The site on this target, a pyridoxamine 5'-phosphate oxidase family protein from Microbispora, posed a problem of mixed chemistry. A helix displayed small and nonpolar side chains next to charged ones, and the neighbouring strands and loops added both acids and bases. A binder had to cover the nonpolar surface while accommodating the charges around it.

Target sequence: MLRALEPRECLCLVASGGVGRVAFTGPTGPVVLPVNYTIHRGNVVFRTRLGGSIGEGALESATTMIGFEVDHIDEARREGWSVLIQGPACPVAPDELPVPGLEPWSGGDRGLYIRIVPRHITGRRIHGF

Starting 84-residue minibinder: MSENENLKLILGIALDVLEEFARKSDISEEDRKEVIESINFMRENLNLDKKLSYSQMVGLISFFADFFSPEEAKKILARMKELA

No experiment stands behind what follows, since structures and outcomes alike were computed. In the starting model, the binder's second and third helices lay against the target helix spanning Arg8 to Ala15, and the loop between them approached the target's His72 and Asp74. Each candidate was built from the best design so far, called the parent sequence.

## Candidate 1: Glu37Gln + Asp49His

Binder Glu37, in helix 2, formed a salt bridge with target Arg8, while Asp49, in the loop, sat near the like-charged target Asp74. Scoring placed the predicted binding of Glu37Gln + Asp49His about level with the parent sequence, which was retained. Gln37 made no lasting contact, His49 rested on target Leu13, and binder Leu48 reached target Trp81 and Arg125. Relieving a repulsion may have offset losing a salt bridge.

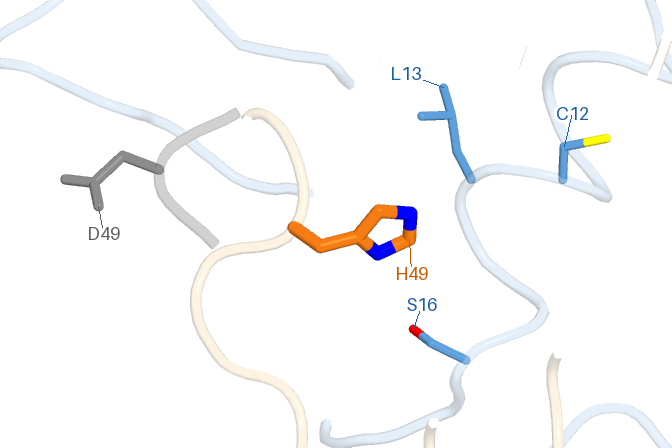
Asp49His near target Cys12, Leu13 and Ser16, with the old binder laid onto the new pose (old side chain gray, new orange, target residues blue). In every panel, a dashed line is a polar contact in that particular model; the text counts only contacts that most of the models share.

## Candidate 2: Ser38Arg + Gln56Val

Binder Ser38, in helix 2, grazed target Arg8 and Cys12. Gln56, in helix 3, lay against target Ser16 and hydrogen-bonded to the Gly17 backbone. In the computational screen, Ser38Arg + Gln56Val was predicted to weaken binding greatly and was dropped. No reliable pose emerged. Arginine may have crowded and repelled Arg8, or valine may have been too short to replace glutamine.

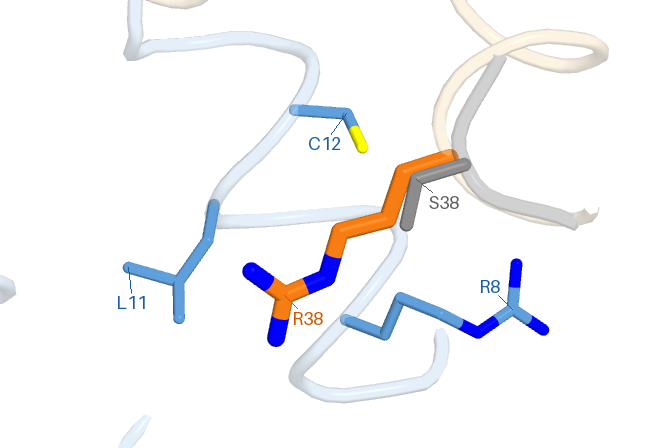
Ser38Arg laid onto the earlier design's pose, beside target Arg8, Leu11 and Cys12.

## Candidate 3: Phe41Ala + Lys50Asp

The binder's Phe41, in helix 2, covered target Glu9, Cys12 and Leu13. Its loop residue Lys50 hydrogen-bonded to target Ser16 and leaned on His72. Against the target, the Phe41Ala + Lys50Asp form was predicted to perform far worse than the parent sequence. The model could not place it with confidence. Removing the ring probably left a hollow, although the charge reversal could also have contributed.

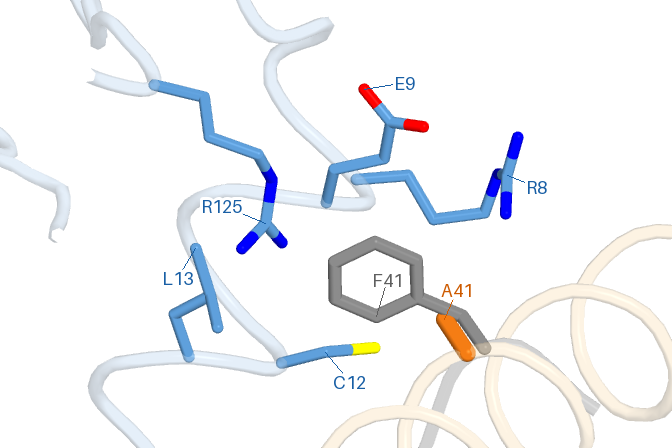
Phe41Ala laid onto the earlier design's pose, with target Arg8, Glu9, Cys12, Leu13 and Arg125.

## Candidate 4: Arg23Lys

Binder Arg23, in helix 1, had no persistent contact with the target. Scoring put Arg23Lys roughly level with the parent sequence in predicted binding, and it was not adopted. Lys23 likewise stayed clear of the target, so the exchange of one positive side chain for another presumably mattered little.

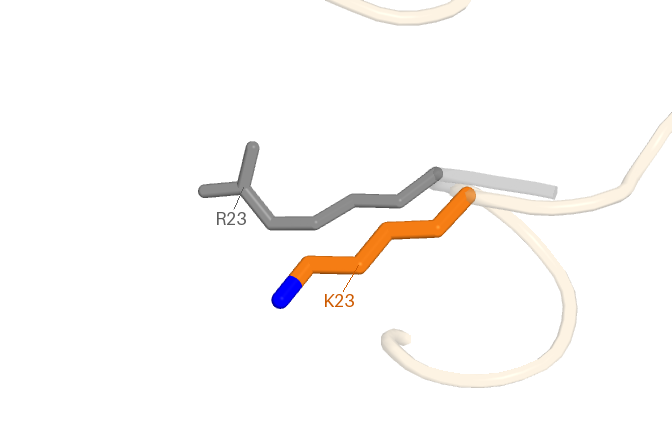
Arg23Lys, with no target residue close enough to be drawn.

## Candidate 5: Glu37Gly + Leu60Tyr

Binder Glu37 paired with target Arg8, and Leu60, in helix 3, sat on target Ala15 and Ser16. The screen predicted that Glu37Gly + Leu60Tyr would weaken binding, so the parent sequence stayed. The pose was uncertain. Glycine tends to destabilize helices, and tyrosine may have been too large for this close approach, but the effects could not be separated.

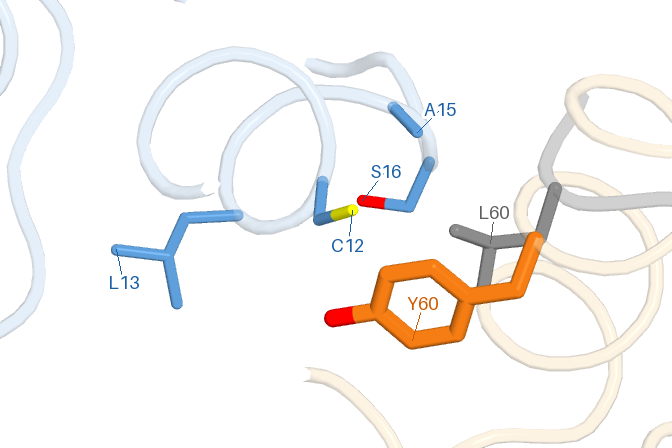
Leu60Tyr beside target Cys12, Leu13, Ala15 and Ser16.

## Candidate 6: Ser55Gln + Gln56Trp

In the binder's helix 3, Ser55 brushed target Ser16 and Gly101, while Gln56 engaged Ser16 and the Gly17 backbone. The Ser55Gln + Gln56Trp form performed far worse than the parent sequence in the prediction and was discarded. It yielded no dependable pose. A bulky indole so near the target's backbone was a plausible cause, though it was not tested alone.

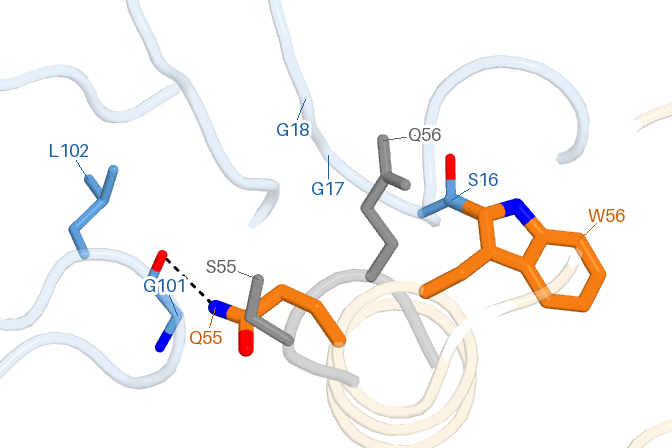
Ser55Gln + Gln56Trp near target Ser16, Gly17, Gly18, Gly101 and Leu102.

## Candidate 7: Ser55Lys + Ser69Pro

Binder Ser55 only skimmed target Ser16 and Gly101, and Ser69, in a loop, had no regular target partner. Scoring placed Ser55Lys + Ser69Pro above the parent sequence in predicted binding, and both changes were carried forward. Lys55 settled against Gly101, while Pro69 remained off the interface. Lysine's reach toward a loop bearing target Glu103 may have helped, as may stiffening of the binder by proline.

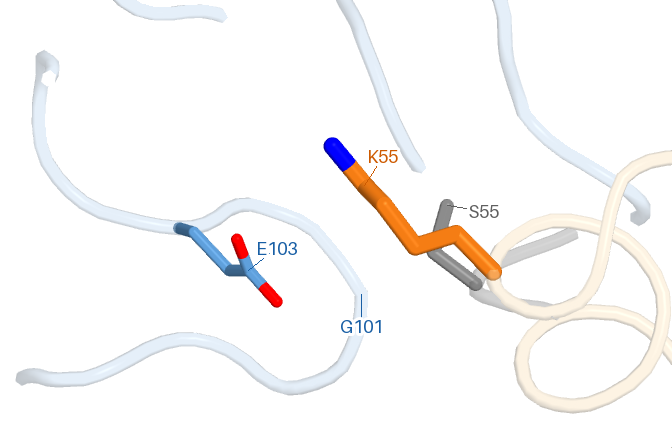
Ser55Lys with target Gly101 and Glu103.

## Candidate 8: Ser38Tyr + Lys50Arg

Binder Ser38 now rested against target Arg8, and Lys50 still contacted target Ser16 and His72. In the screen, Ser38Tyr + Lys50Arg was predicted to weaken binding severely and was set aside. No trustworthy pose was found. As with Ser38Arg, a large side chain may have lacked room, but the broader head of Arg50 could also have fitted poorly.

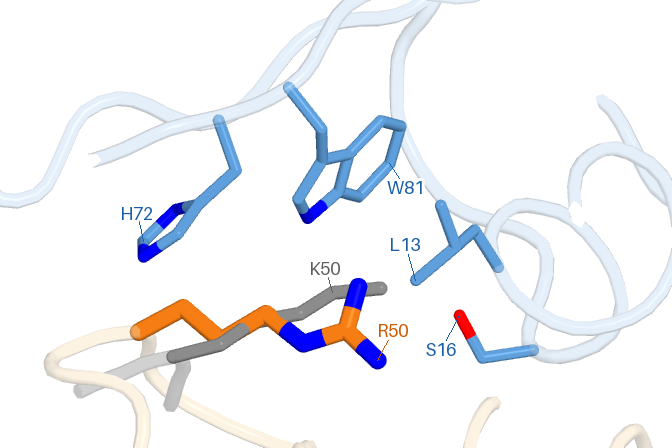
Lys50Arg among target Leu13, Ser16, His72 and Trp81.

## Candidate 9: Phe41Trp

Binder Phe41 lay across Glu9, Cys12 and Leu13 of the target helix. The Phe41Trp form was predicted to perform far worse than the parent sequence, so phenylalanine stayed. The variant had no well-defined pose. Because this change came alone, it showed that aromatic character was not enough. The space probably suited a phenyl ring and could not take the larger indole.

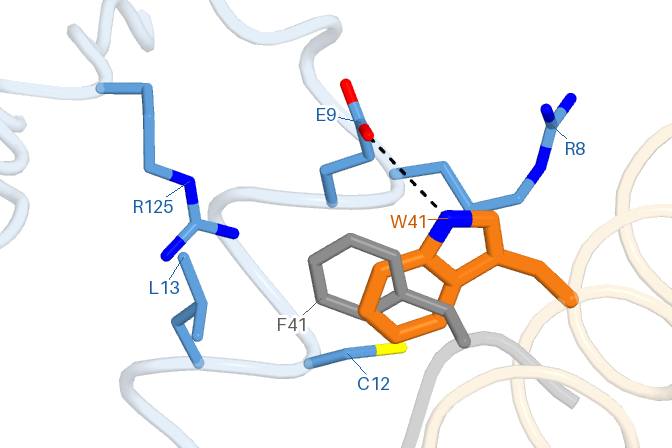
Phe41Trp with target Arg8, Glu9, Cys12, Leu13 and Arg125.

## Candidate 10: Leu60Ile

Binder Leu60 touched target Ala15 and Ser16. Scoring ranked Leu60Ile above the parent sequence for predicted binding, and it became the new parent. Ile60 kept only the Ser16 contact, while binder Glu34 gained a salt bridge with target Arg8. Moving the branch nearer the backbone may have let the binder seat differently, since the local contacts alone did not explain the gain.

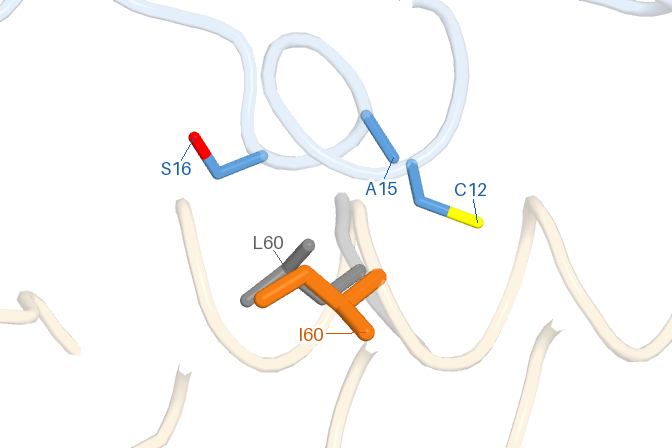
Leu60Ile beside target Cys12, Ala15 and Ser16.

## Candidate 11: Lys33Glu + Glu37Phe

In the binder's helix 2, Lys33 had no stable target contact, and Glu37 lay against target Arg8 in a salt bridge. The screen predicted that Lys33Glu + Glu37Phe would strengthen binding, and both changes were kept. Phe37 spread over target Arg8 and Glu9, binder Ser38 lost touch with Arg8, and Glu33 had no steady partner in this model. The ring probably covered the aliphatic stems of those charged residues, while Glu33 may have preserved negative charge near Arg8.

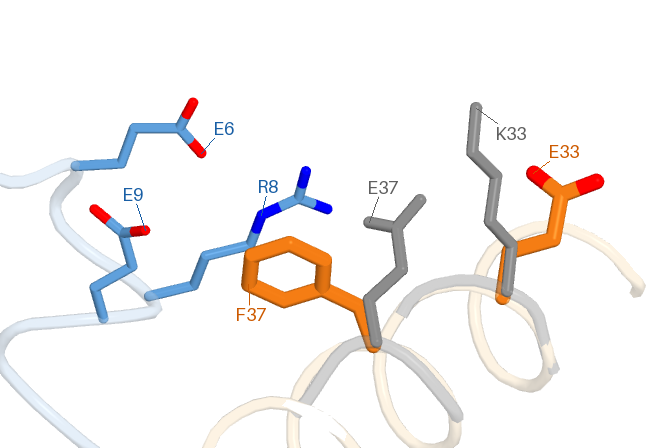
Lys33Glu + Glu37Phe near target Glu6, Arg8 and Glu9.

## Candidate 12: Leu48Gly + Lys50Trp

In the binder's loop, Leu48 lightly touched target Arg77 and Glu79, and Lys50 contacted target Ser16 and His72. The Leu48Gly + Lys50Trp form was computed to perform worse than the parent sequence and was not kept. Gly48 made no lasting contact, and Trp50 retained only His72. Binder Gln56 also lost its bond to target Gly17. Lost polar contacts or a looser loop may have been responsible.

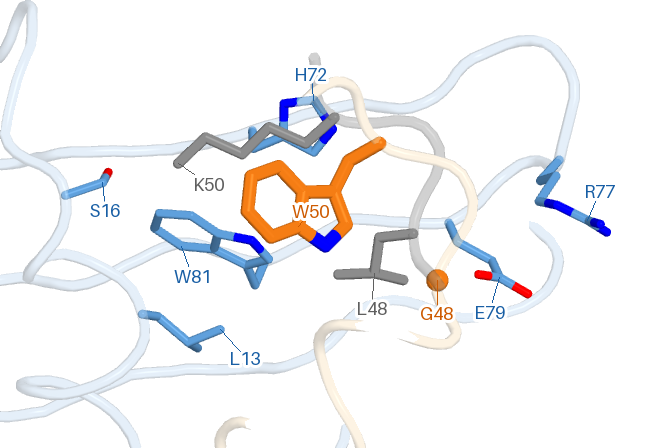
Leu48Gly + Lys50Trp with target Leu13, Ser16, His72, Arg77, Glu79 and Trp81.

## Candidate 13: Phe37Leu + Lys55Tyr

Binder Phe37 covered target Arg8 and Glu9, while Lys55 lay on target Gly101 and hydrogen-bonded to its backbone. Scoring put the predicted binding of Phe37Leu + Lys55Tyr below the parent sequence, which stood. Leu37 reached only Arg8. Tyr55 stretched along the target loop from Gly101 to Pro104 without the hydrogen bond, and binder Lys50 lost its bond to target Ser16. Broader coverage apparently did not repay these losses.

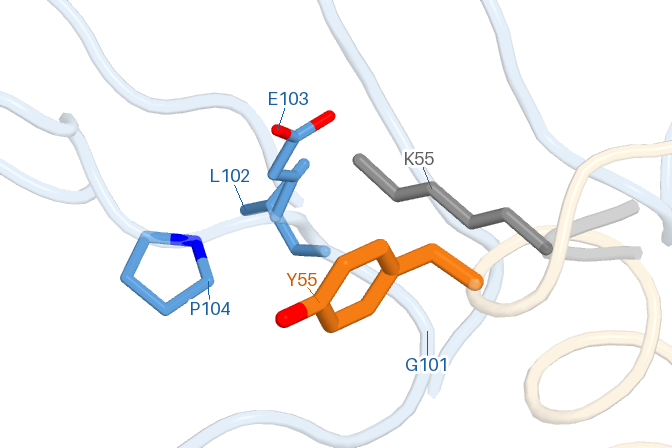
Lys55Tyr along target Gly101, Leu102, Glu103 and Pro104.

## Candidate 14: Glu34Tyr + Lys55Leu

Binder Glu34, in helix 2, lay against target Arg8 and formed a salt bridge with it, and Lys55 bonded to the target's Gly101 backbone. Glu34Tyr + Lys55Leu was predicted to weaken binding sharply and was dropped. Tyr34 still touched Arg8, and Leu55 met target Gly101 and Glu103, while binder Phe63 traded target Cys12 for Ile39. Both new residues offered packing without charge pairing or hydrogen bonding, which probably suited these polar partners poorly.

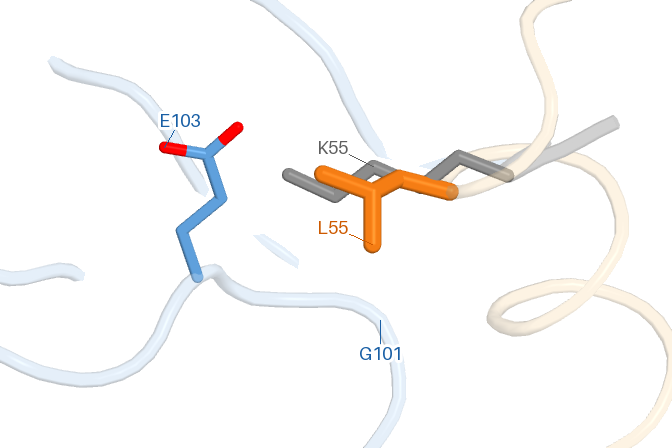
Lys55Leu with target Gly101 and Glu103.

## Candidate 15: Gln56Glu

Binder Gln56 rested on target Ser16 and hydrogen-bonded to the Gly17 backbone. The Gln56Glu form was predicted to perform about on a par with the parent sequence, which was retained. Glu56 kept Ser16 but lost the hydrogen bond. Binder Lys50 lost its bond to Ser16, Lys55 left target Gly101, and Phe63 gained target Ile39. These bonds therefore seemed dispensable, and side-chain shape may have mattered more at position 56.

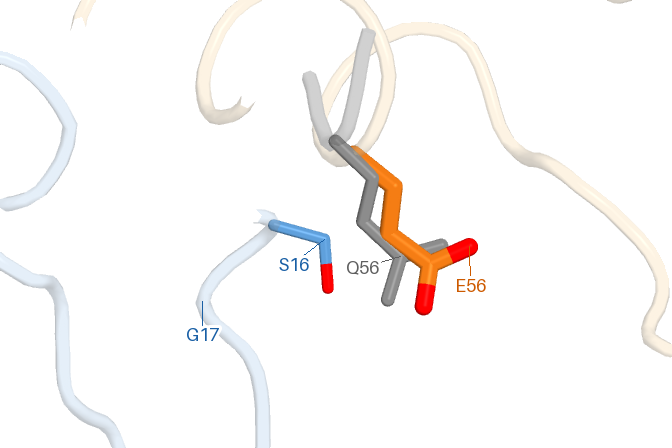
Gln56Glu beside target Ser16 and Gly17.

## Candidate 16: Asn45Glu + Leu48Arg

Binder Asn45, in helix 2, hydrogen-bonded to target Arg125, and Leu48 grazed target Arg77 and Glu79. Scoring placed Asn45Glu + Leu48Arg above the parent sequence in predicted binding, and both were carried forward. Glu45 formed a salt bridge with Arg125 and touched target Leu13, while Arg48 lay against Arg125 despite their like charges. Binder Asp49 shifted toward Arg77, and Lys50 and Gln56 lost their hydrogen bonds. The new charge pair plausibly outweighed these costs, though neither change was isolated.

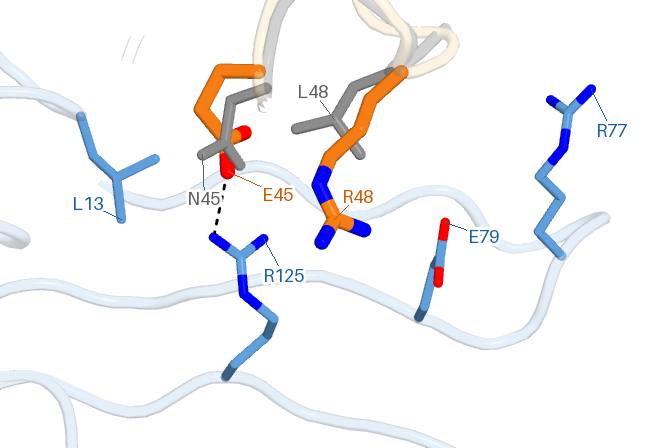
Asn45Glu + Leu48Arg with target Leu13, Arg77, Glu79 and Arg125.

## Candidate 17: Phe37Tyr + Phe63Leu

Binder Phe37 lay over target Arg8 and Glu9, and Phe63, in helix 3, covered target Leu11, Cys12 and Ala15. The screen predicted much weaker binding for Phe37Tyr + Phe63Leu, and it was discarded. Tyr37 kept its contacts and added a hydrogen bond to Glu9, but Leu63 no longer reached Leu11. The binder also lost a salt bridge from Glu33 to Arg8 and a bond from Asp66 to the target's Arg41 backbone. Reduced nonpolar coverage was a likely, though unproven, cause.

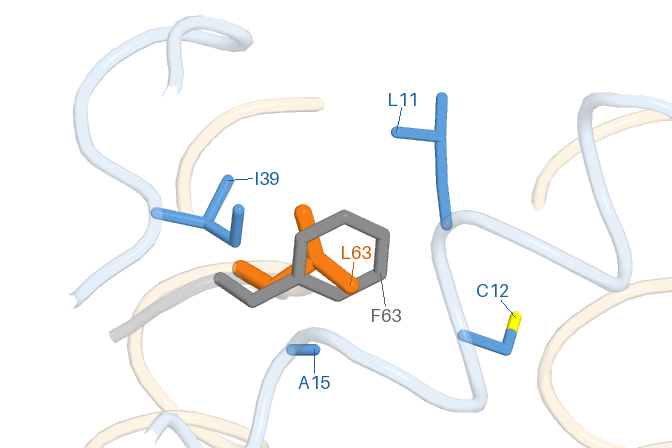
Phe63Leu with target Leu11, Cys12, Ala15 and Ile39.

## Candidate 18: Phe37Met + Arg48Tyr

Binder Phe37 contacted target Arg8 and Glu9, and Arg48 lay against the like-charged target Arg125. The Phe37Met + Arg48Tyr form was predicted to perform about as well as the parent sequence, which stayed. Met37 touched only Arg8, while Tyr48 met target Glu79 and Arg125. Binder Glu33 lost its salt bridge, but Ser38 and Ile60 picked up contacts with the target helix. Relief of repulsion may have balanced the losses.

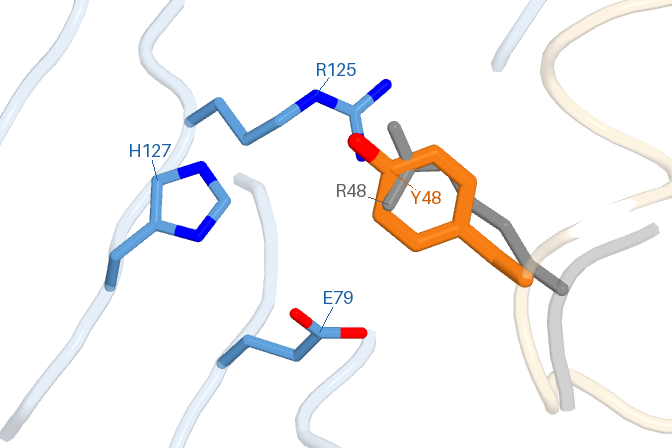
Arg48Tyr with target Glu79, Arg125 and His127.

## What the predictions favored

The best design was candidate 16, carrying Lys33Glu + Glu37Phe + Asn45Glu + Leu48Arg + Ser55Lys + Leu60Ile + Ser69Pro. Its predicted binding was far better than the start's, and its interface was modelled with confidence.

Final sequence: MSENENLKLILGIALDVLEEFARKSDISEEDREEVIFSINFMREELNRDKKLSYKQMVGIISFFADFFPPEEAKKILARMKELA

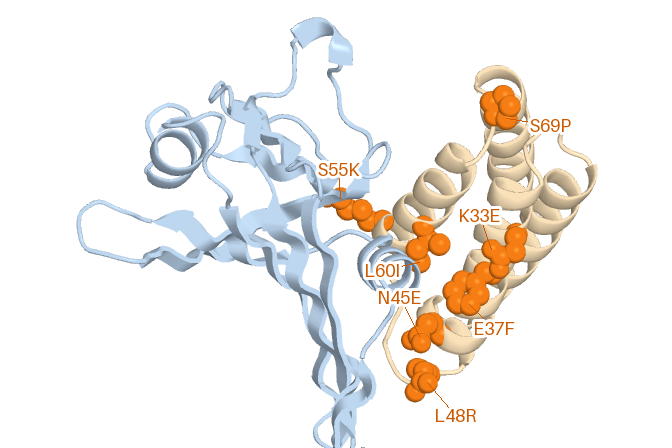
The final complex, with the target pale blue, the binder pale orange and side chains that differ from the start as orange spheres.

The predictions favored closely fitted nonpolar side chains over the target helix. Binder Phe41, Met42 and Phe63 gathered around target Cys12, Phe37 covered Arg8 and Glu9, and Ile60 met Ser16. Single changes supported phenylalanine over tryptophan at binder position 41 and isoleucine over leucine at 60. Most other preferences rested on paired changes and were less certain.

Around this core, the models favored acids facing the target's arginines: binder Glu33 and Glu34 at Arg8, Glu45 at Arg125, and Asp49 at Arg77. Binder Lys50 lay on target His72, Asp66 bonded to the target's Arg41 backbone, and position 56 accepted glutamine or glutamate against Ser16. Lys55 belonged to a favorable pair but had no steady contact in the final model.

The predictions argued against large residues at binder position 38, aromatic bulk at 56 or 60, smaller side chains at 41 or 63, and giving up the charged residues at 34, 50 or 55. They favored matching size and charge to the target over simply touching more of it.